# Side-chain edits to a minibinder against a Chlamydiota SprT-like protein

## The starting design

The starting design is a 68-residue minibinder that lays two helices against an SprT-like domain-containing protein from Chlamydiota.

Target sequence: MKTRTIRIFPLGTTYNLLEIFDSLNQSYFKGELCLPITWFGNPLREAKRKRTLGSFHYRTQLIRIHRLLDHPHFPPYFISYIVYHEMLHSLFPPLKRGARGRRIHHSAFREKEREYQDYMLAKEWEKRHRTFGLHYGRTQ

Starting binder sequence: GPPSPEREERRRLYEEEYEMLERILRRYEALLREYAGDPEAARQFKEAIRTTKLLMRMVARAAKREAQ

Folding the sequences together gives this model.
């Protein structure tokens, strides 16, 4: 029986996740984040519902970015936005819930998210492609 | 009901993206022909062709949905 192992493959044919991560880390996090990042998934597998474009797993601190995004169709500012969004999850872990705990965390997350230089470009690109069934920011 | 102006604009944008993807597809097909003698390069271009075709289907589906 083979044990499941998390494999780290950050290099792509169009995008290098390490370069994107390092640039964002310097620009927005003072170079202080140390998180593993990898491509994942099979772009050729047809999704019956939505595709998760990115996720952050709190136990392993692993950022995963879907290999579909490793293509010239997606603008660089959109790939960077997805990575930035997942990096923010490392700073804003889910809180133990009272009636408003999750809501408060969500607001602080959104404020930091808007600090991304190309936030508006990325959100507009996302809005135009909402019907692709693409999804990111999978919860823990 | 009839599509709104916003839906019609999104449909046109998807059609433009489809045309861009067609140009990308032609480039990968040309590269596959040029590097047919290099099995590793050929495999990479075949995968890129398949991914490009998948994105073309996704864009076409999105355009069709906006027209309904």
């Amino acid at each position: 029986m083979k044990t499941r192992t998390i494999r780290i493959f950050p290099l792509g044919t169009t995008y290098n996740l390490l370069e994107i991560f390092d640039s964002l880390n310097q620009s927005y996090f003072k170079g202080e984040l140390c998180l593993p990042i990898t491509w994942f998934g099979n772009p050729l597998r047809e999704a019956k519902r939505k595709r998760t474009l990115g996720s952050f797993h709190y136990r392993t601190q692993l950022i995963r970015i879907h290999r579909l995004l490793d293509h010239p169709h997606f603008p660089p500012y959109f790939i960077s936005y997805i990575v930035y969004h997942e990096m923010l999850h490392s700073l804003f872990p889910p809180l133990k819930r009272g009636a408003r705990g999750r809501r408060i965390h969500h607001s602080a997350f959104r404020e930091k998210e808007r600090e991304y230089q190309d936030y508006m470009l990325a959100k507009e690109w996302e809005k135009r492609h909402r019907t692709f069934g693409l999804h990111y920011g999978r919860t823990q | 009901g009839p599509p709104s102006p916003e839906r019609e604009e999104r449909r046109r944008l998807y059609e433009e993206e489809y045309e861009m993807l067609e140009r990308i597809l032609r480039r990968y097909e040309a590269l596959l022909r040029e590097y047919a003698g290099d099995p590793e390069a050929a495999r990479q271009f075949k995968e890129a062709i398949r991914t490009t075709k998948l994105l073309m289907r996704m864009v076409a589906r999105a355009a069709k949905r906006e027209a309904q």

On helix 1 of the binder, L13, Y14 and E17 meet the target helix bearing R128, H129, T131 and F132, while L21 and I24 rest on H73 and H71 in a target loop. Helix 2 reaches target L44 through R50, the same histidine loop through T51, T52 and L55, and target T131 and F132 through M58, V59, A62 and R65.

All structures and effects on binding described here come from computation, and none from experiment. Each candidate is built from and compared with the template, the best design up to that point.

## R50L and L55E

Both edits fall on helix 2, where R50 lies against target L44 and L55 nestles among target L68, H71, H73 and F74. Grafting them onto the template greatly loosens its predicted grip on the target. No reliable pose emerges. Burying a carboxylate among leucine and aromatic side chains is a plausible cause, although R50L may contribute.

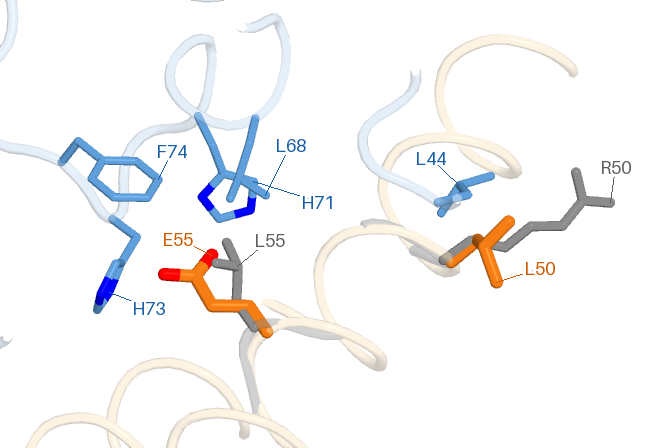
L55E and R50L, overlaid on the template's pose near target L44, L68, H71, H73 and F74, with old side chains in gray, new ones in orange and target residues in blue. Here and below, any dashes link polar atoms that lie close in one sampled model; the discussion ignores those that don't recur across predictions.

## V59A

V59, on helix 2, presses against target F132. With V59A, the predicted affinity of the binder falls sharply. The complex can no longer be modelled with confidence. Alanine lacks valine's branching methyl groups and probably leaves the phenyl ring poorly covered.

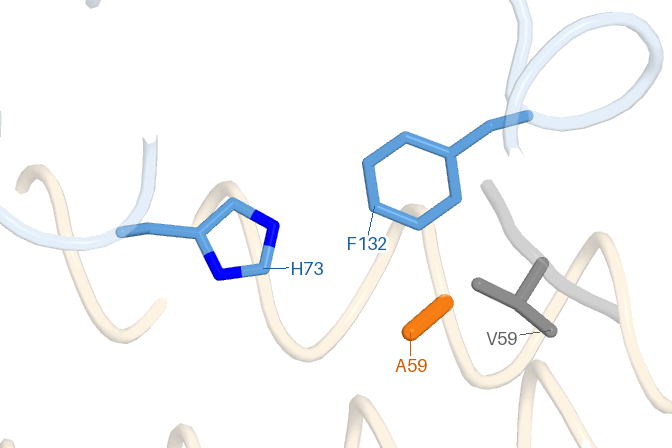
V59A beside target H73 and F132.

## Q44K

Q44 lies on helix 2 and has no lasting contact with the target. In silico, Q44K should raise affinity. The lysine finds no steady partner either, and binder E17 stops packing against target H73, so the contacts do not explain the gain. Q44K enters the template.

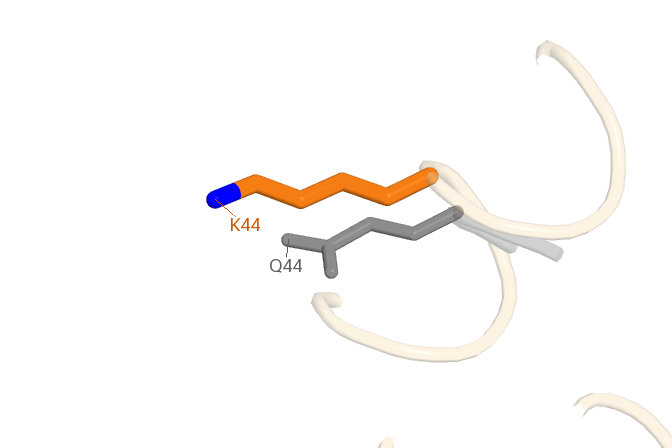
Q44K, with no target residue near enough to be drawn.

## I24D and V59A

I24, on helix 1, leans on target H71, and V59 on target F132. The predicted result of the pair is a major setback, and the candidate has no dependable pose. Aspartate is a poor substitute for a nonpolar packing group, but V59A was already very damaging alone, so the cost of I24D is unknown.

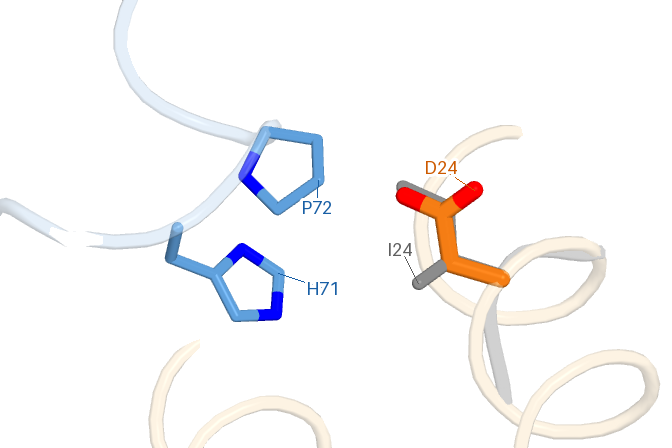
I24D near target H71 and P72, overlaid on the template's pose.

## I24F and L55T

I24 and L55 approach target H71 from different helices, and L55 also touches target L68, H73 and F74. In this variant, the modelled association is far weaker than in the template. Its placement on the target is uncertain. Phenylalanine may crowd the loop, or the shorter, more polar threonine may underfill the space that leucine occupies.

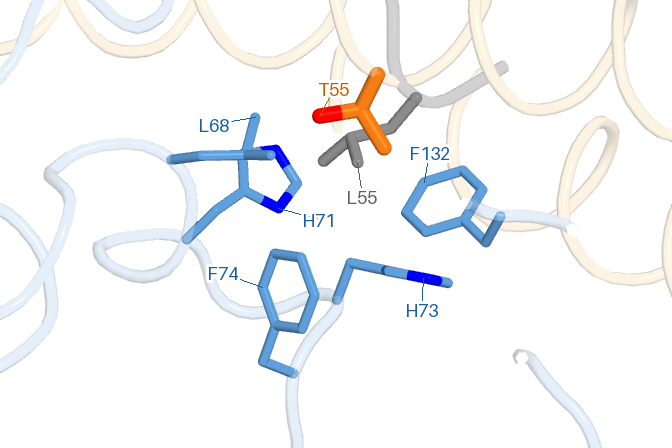
L55T among target L68, H71, H73, F74 and F132.

## L21A, Y28P, L55M and R65Y

On helix 1, L21 rests on target H73 and Y28 grazes target T14, H71 and P72. On helix 2, L55 sits against the histidine loop and R65 brushes target T131. Grafting these edits onto the template greatly weakens its computed hold, leaving no trustworthy pose. Proline tends to break a helix and alanine offers less packing surface, but no single edit can be blamed.

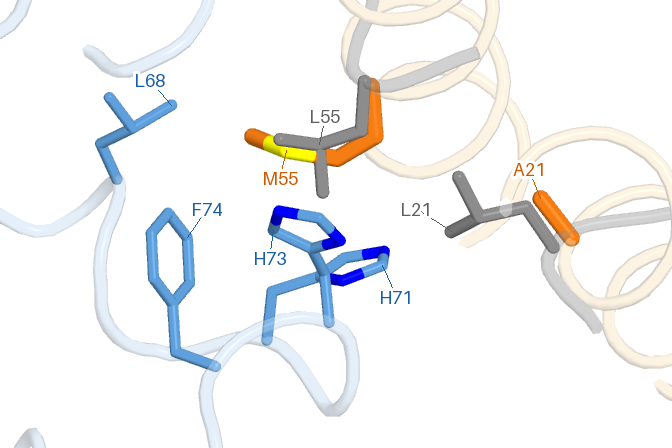
L55M and L21A with target L68, H71, H73 and F74.

## L54R

L54, on helix 2, lightly touches target P43, L44 and R51. With L54R, predicted affinity falls. The new arginine lies close to target R51, and repulsion between the positive charges is the likely reason. A salt bridge gained between binder E47 and target R67 does not make up the loss.

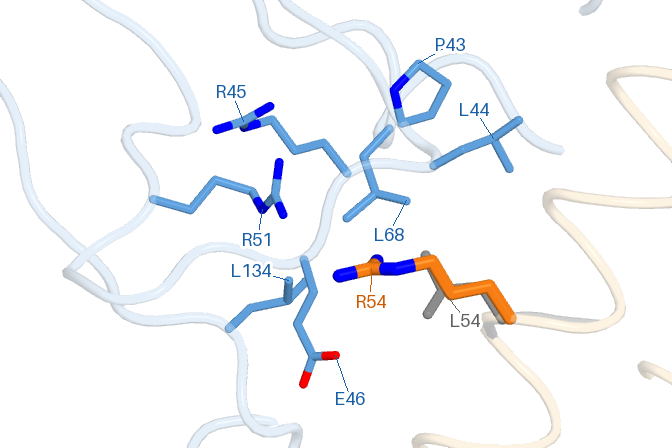
L54R with target P43, L44, R45, E46, R51, L68 and L134.

## T52H

T52, on helix 2, forms a hydrogen bond with target H71. In silico, T52H should lower affinity substantially. The candidate yields no confident arrangement with the target. Histidine can also form hydrogen bonds, but its ring is probably too bulky to reproduce the geometry of threonine's small hydroxyl group.

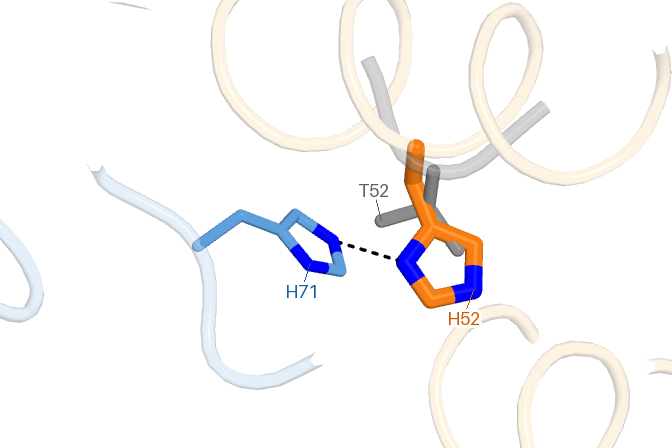
T52H beside target H71.

## F45Y and A48Q

On helix 2, F45 makes no regular target contact and A48 only skims target H71. Together, these edits amount to a predicted improvement. Y45 stays out of contact, while Q48 packs against target T13 and forms a hydrogen bond with the backbone of target D70. The reach of glutamine's amide is a likely explanation, though neither edit is tested alone. Both join the template.

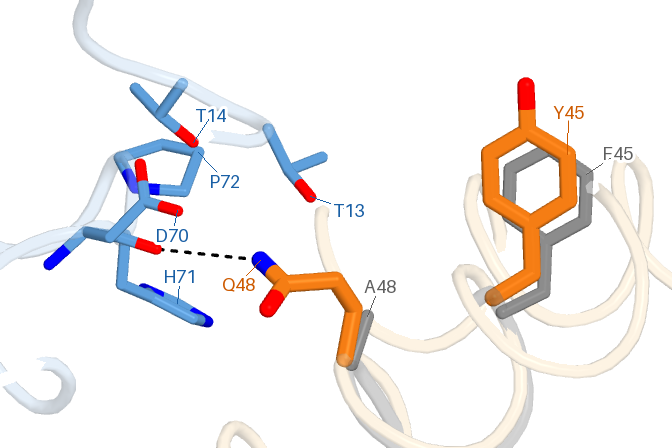
A48Q and F45Y with target T13, T14, D70, H71 and P72.

## P3F and Y28F

P3 sits in a loop near the binder's N-terminus without a steady target partner, and Y28 lightly touches target T13, T14, H71 and P72. In this variant, predicted binding is weaker than in the template.

F3 remains unengaged and F28 packs on target P72. Binder E17 and I24 gain contacts with target H73, and E17 with target F132. However, hydrogen bonds disappear from binder Y14 to the target R128 backbone, from E17 to target H129, and from Q48 to the target D70 backbone. These losses may outweigh the gains.

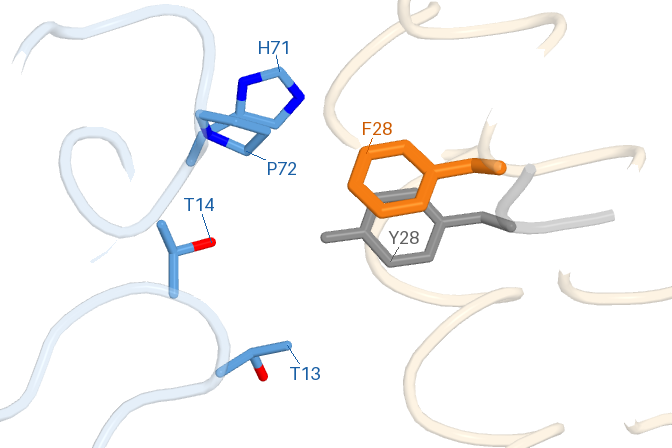
Y28F near target T13, T14, H71 and P72.

## L13W, Q48H, L54I and V59Y

L13, on helix 1, packs against target R128. On helix 2, Q48 engages target T13 and D70, L54 skirts target P43, L44, R51 and L68, and V59 meets target F132. Grafting this set onto the template severely loosens its predicted grip, and no reliable pose is found. The new rings may crowd the interface. Taken with V59A, the result hints that position 59 needs an intermediate size.

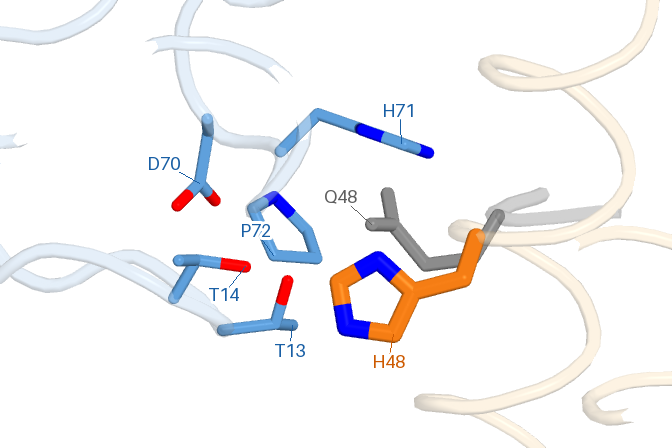
Q48H with target T13, T14, D70, H71 and P72.

## K44A

In the present template, K44 just reaches target T13. With K44A, computed affinity falls. Alanine has no steady target contact, but so faint a touch explains little. Lysine has now outperformed both glutamine and alanine, which may reflect its charge or an effect on the binder's own structure.

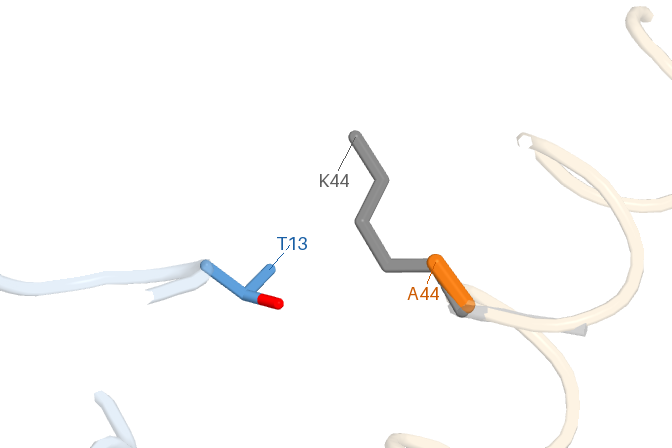
K44A near target T13.

## E17K and R50G

E17, on helix 1, packs against target H73 and H129 and forms a hydrogen bond with the latter, while R50 rests on target L44. In silico, the two edits should lower affinity greatly.

K17 keeps only its packing on target H129, and G50 scarcely reaches target L44. A hydrogen bond appears between binder Y14 and target T131. Lysine probably cannot replace a hydrogen-bond acceptor on this basic surface, and glycine may also destabilize helix 2.

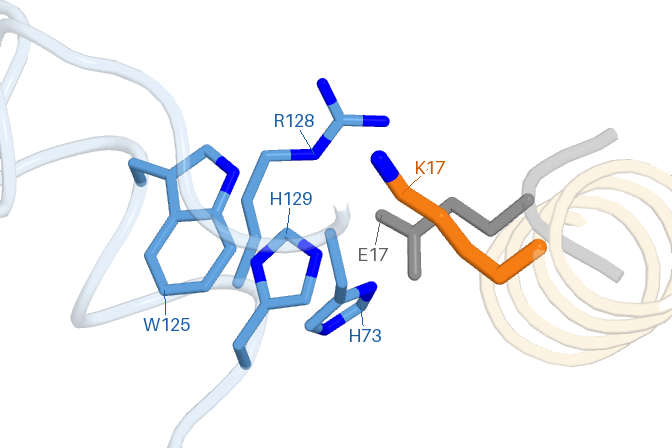
E17K with target H73, W125, R128 and H129.

## L13F, A41R, T51V and M58K

L13 packs against target R128. On helix 2, A41 has no steady contact, T51 touches target H71 and M58 lies on target F132. The set is a predicted improvement, and all of it passes into the template.

F13 spans target R128 and H129, while R41 remains unengaged. V51, with a methyl in place of a hydroxyl, packs against target P43, L44 and H71. K58 lies along target T131 and F132, forms a backbone hydrogen bond with T131, and makes a salt bridge with target E46.

Elsewhere, binder E17 gains a hydrogen bond to target H73, M20 packs on that same histidine, and I24 reaches target P72. Binder Y14 loses its bond to the target R128 backbone, and L55 its packing on target L68 and H73. Broader packing and the new charge pair plausibly drive the gain, but no edit is isolated.

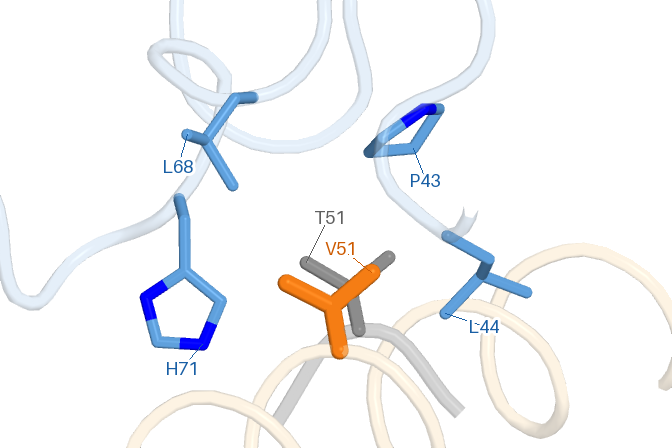
T51V with target P43, L44, L68 and H71.

## E17P, K44R, Q48S and V59A

E17 forms hydrogen bonds with target H73 and H129, K44 brushes target T13, Q48 engages target T13 and D70, and V59 packs on target F132. In this variant, modelled binding is far weaker than in the template.

P17 touches target F132 but loses the histidine bonds, S48 no longer bonds to target D70, and A59 loses steady contact. Packing also thins around target H73 and F74. New contacts, including R44 on target T13, do not compensate. V59A probably contributes, as may a proline within helix 1.

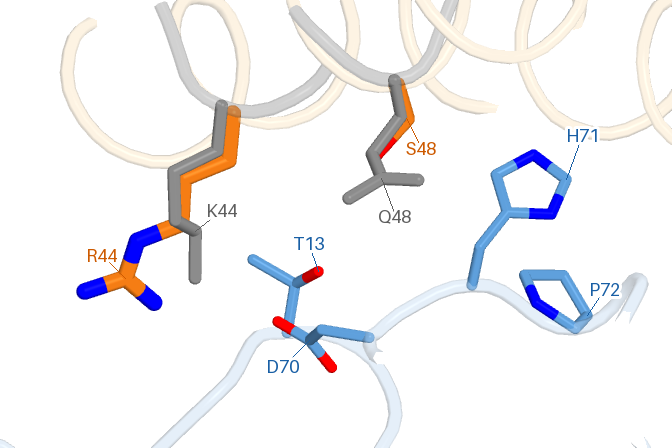
Q48S and K44R with target T13, D70, H71 and P72.

## E17D

Besides its hydrogen bonds to target H73 and H129, E17 packs against the latter. Grafting E17D onto the template loosens its predicted grip. Aspartate keeps the bonds but loses the packing, which suggests that glutamate's extra methylene matters along with its carboxylate.

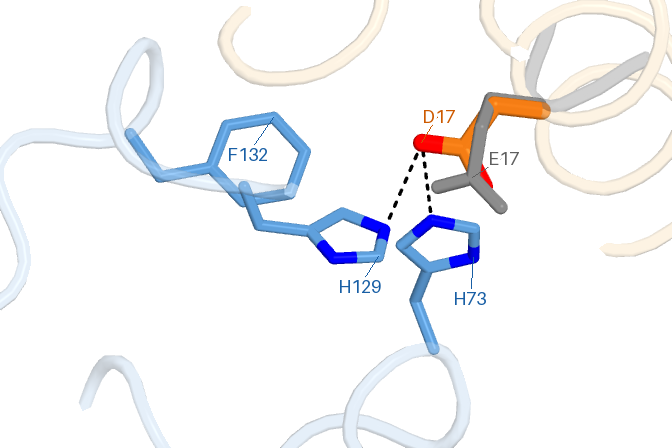
E17D with target H73, H129 and F132.

## R27Q

R27, on helix 1, has no persistent target contact. With R27Q, predicted affinity stays about where it was. Glutamine is equally unengaged, consistent with a position outside the interface, and the template keeps its arginine.

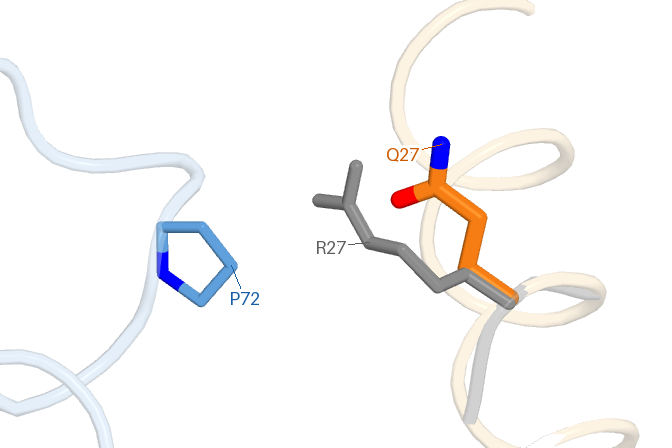
R27Q near target P72.

## The final design

The best design overall carries L13F, A41R, Q44K, F45Y, A48Q, T51V and M58K. It is predicted to bind far better than the starting design, and its interface is modelled with confidence.

Final binder sequence: GPPSPEREERRRFYEEEYEMLERILRRYEALLREYAGDPERARKYKEQIRVTKLLMRKVARAAKREAQ

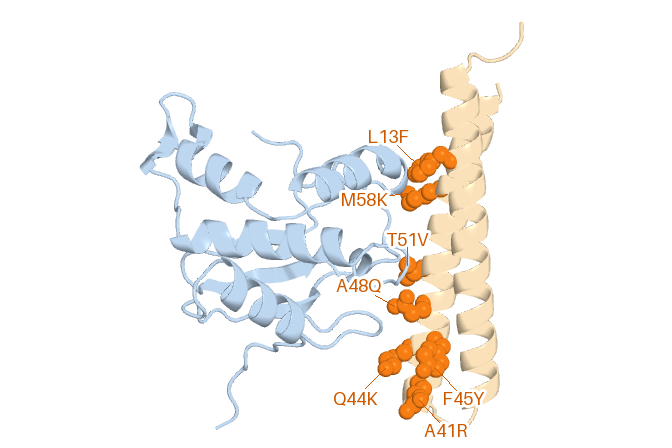
The final complex, with the target in pale blue, the binder in pale orange and side chains that differ from the start as orange spheres.

## What the target wants from a binder

The predictions favor nonpolar packing across the target's H71–F74 loop and F132, supplied by binder M20, L21, I24, V51, L55 and V59. The clearest single-edit evidence supports valine at 59 against target F132, threonine at 52 for its hydrogen bond to target H71, and glutamate at 17 to reach target H73 and H129. Lysine is preferred at 44, for reasons the contacts leave open.

Combined edits lend less direct support to phenylalanine at 13 over target R128 and H129, glutamine at 48 toward the target D70 backbone, valine at 51 by target P43 and L44, and lysine at 58 opposite target E46. Binder E47 adds a salt bridge with target R67.

The predictions disfavor alanine at 59, histidine at 52, aspartate at 17 and arginine at 54, beside target R51. Replacing I24, R50 or L55, putting lysine at 17, or placing proline in helix 1 also appears risky, although each is seen only alongside other edits.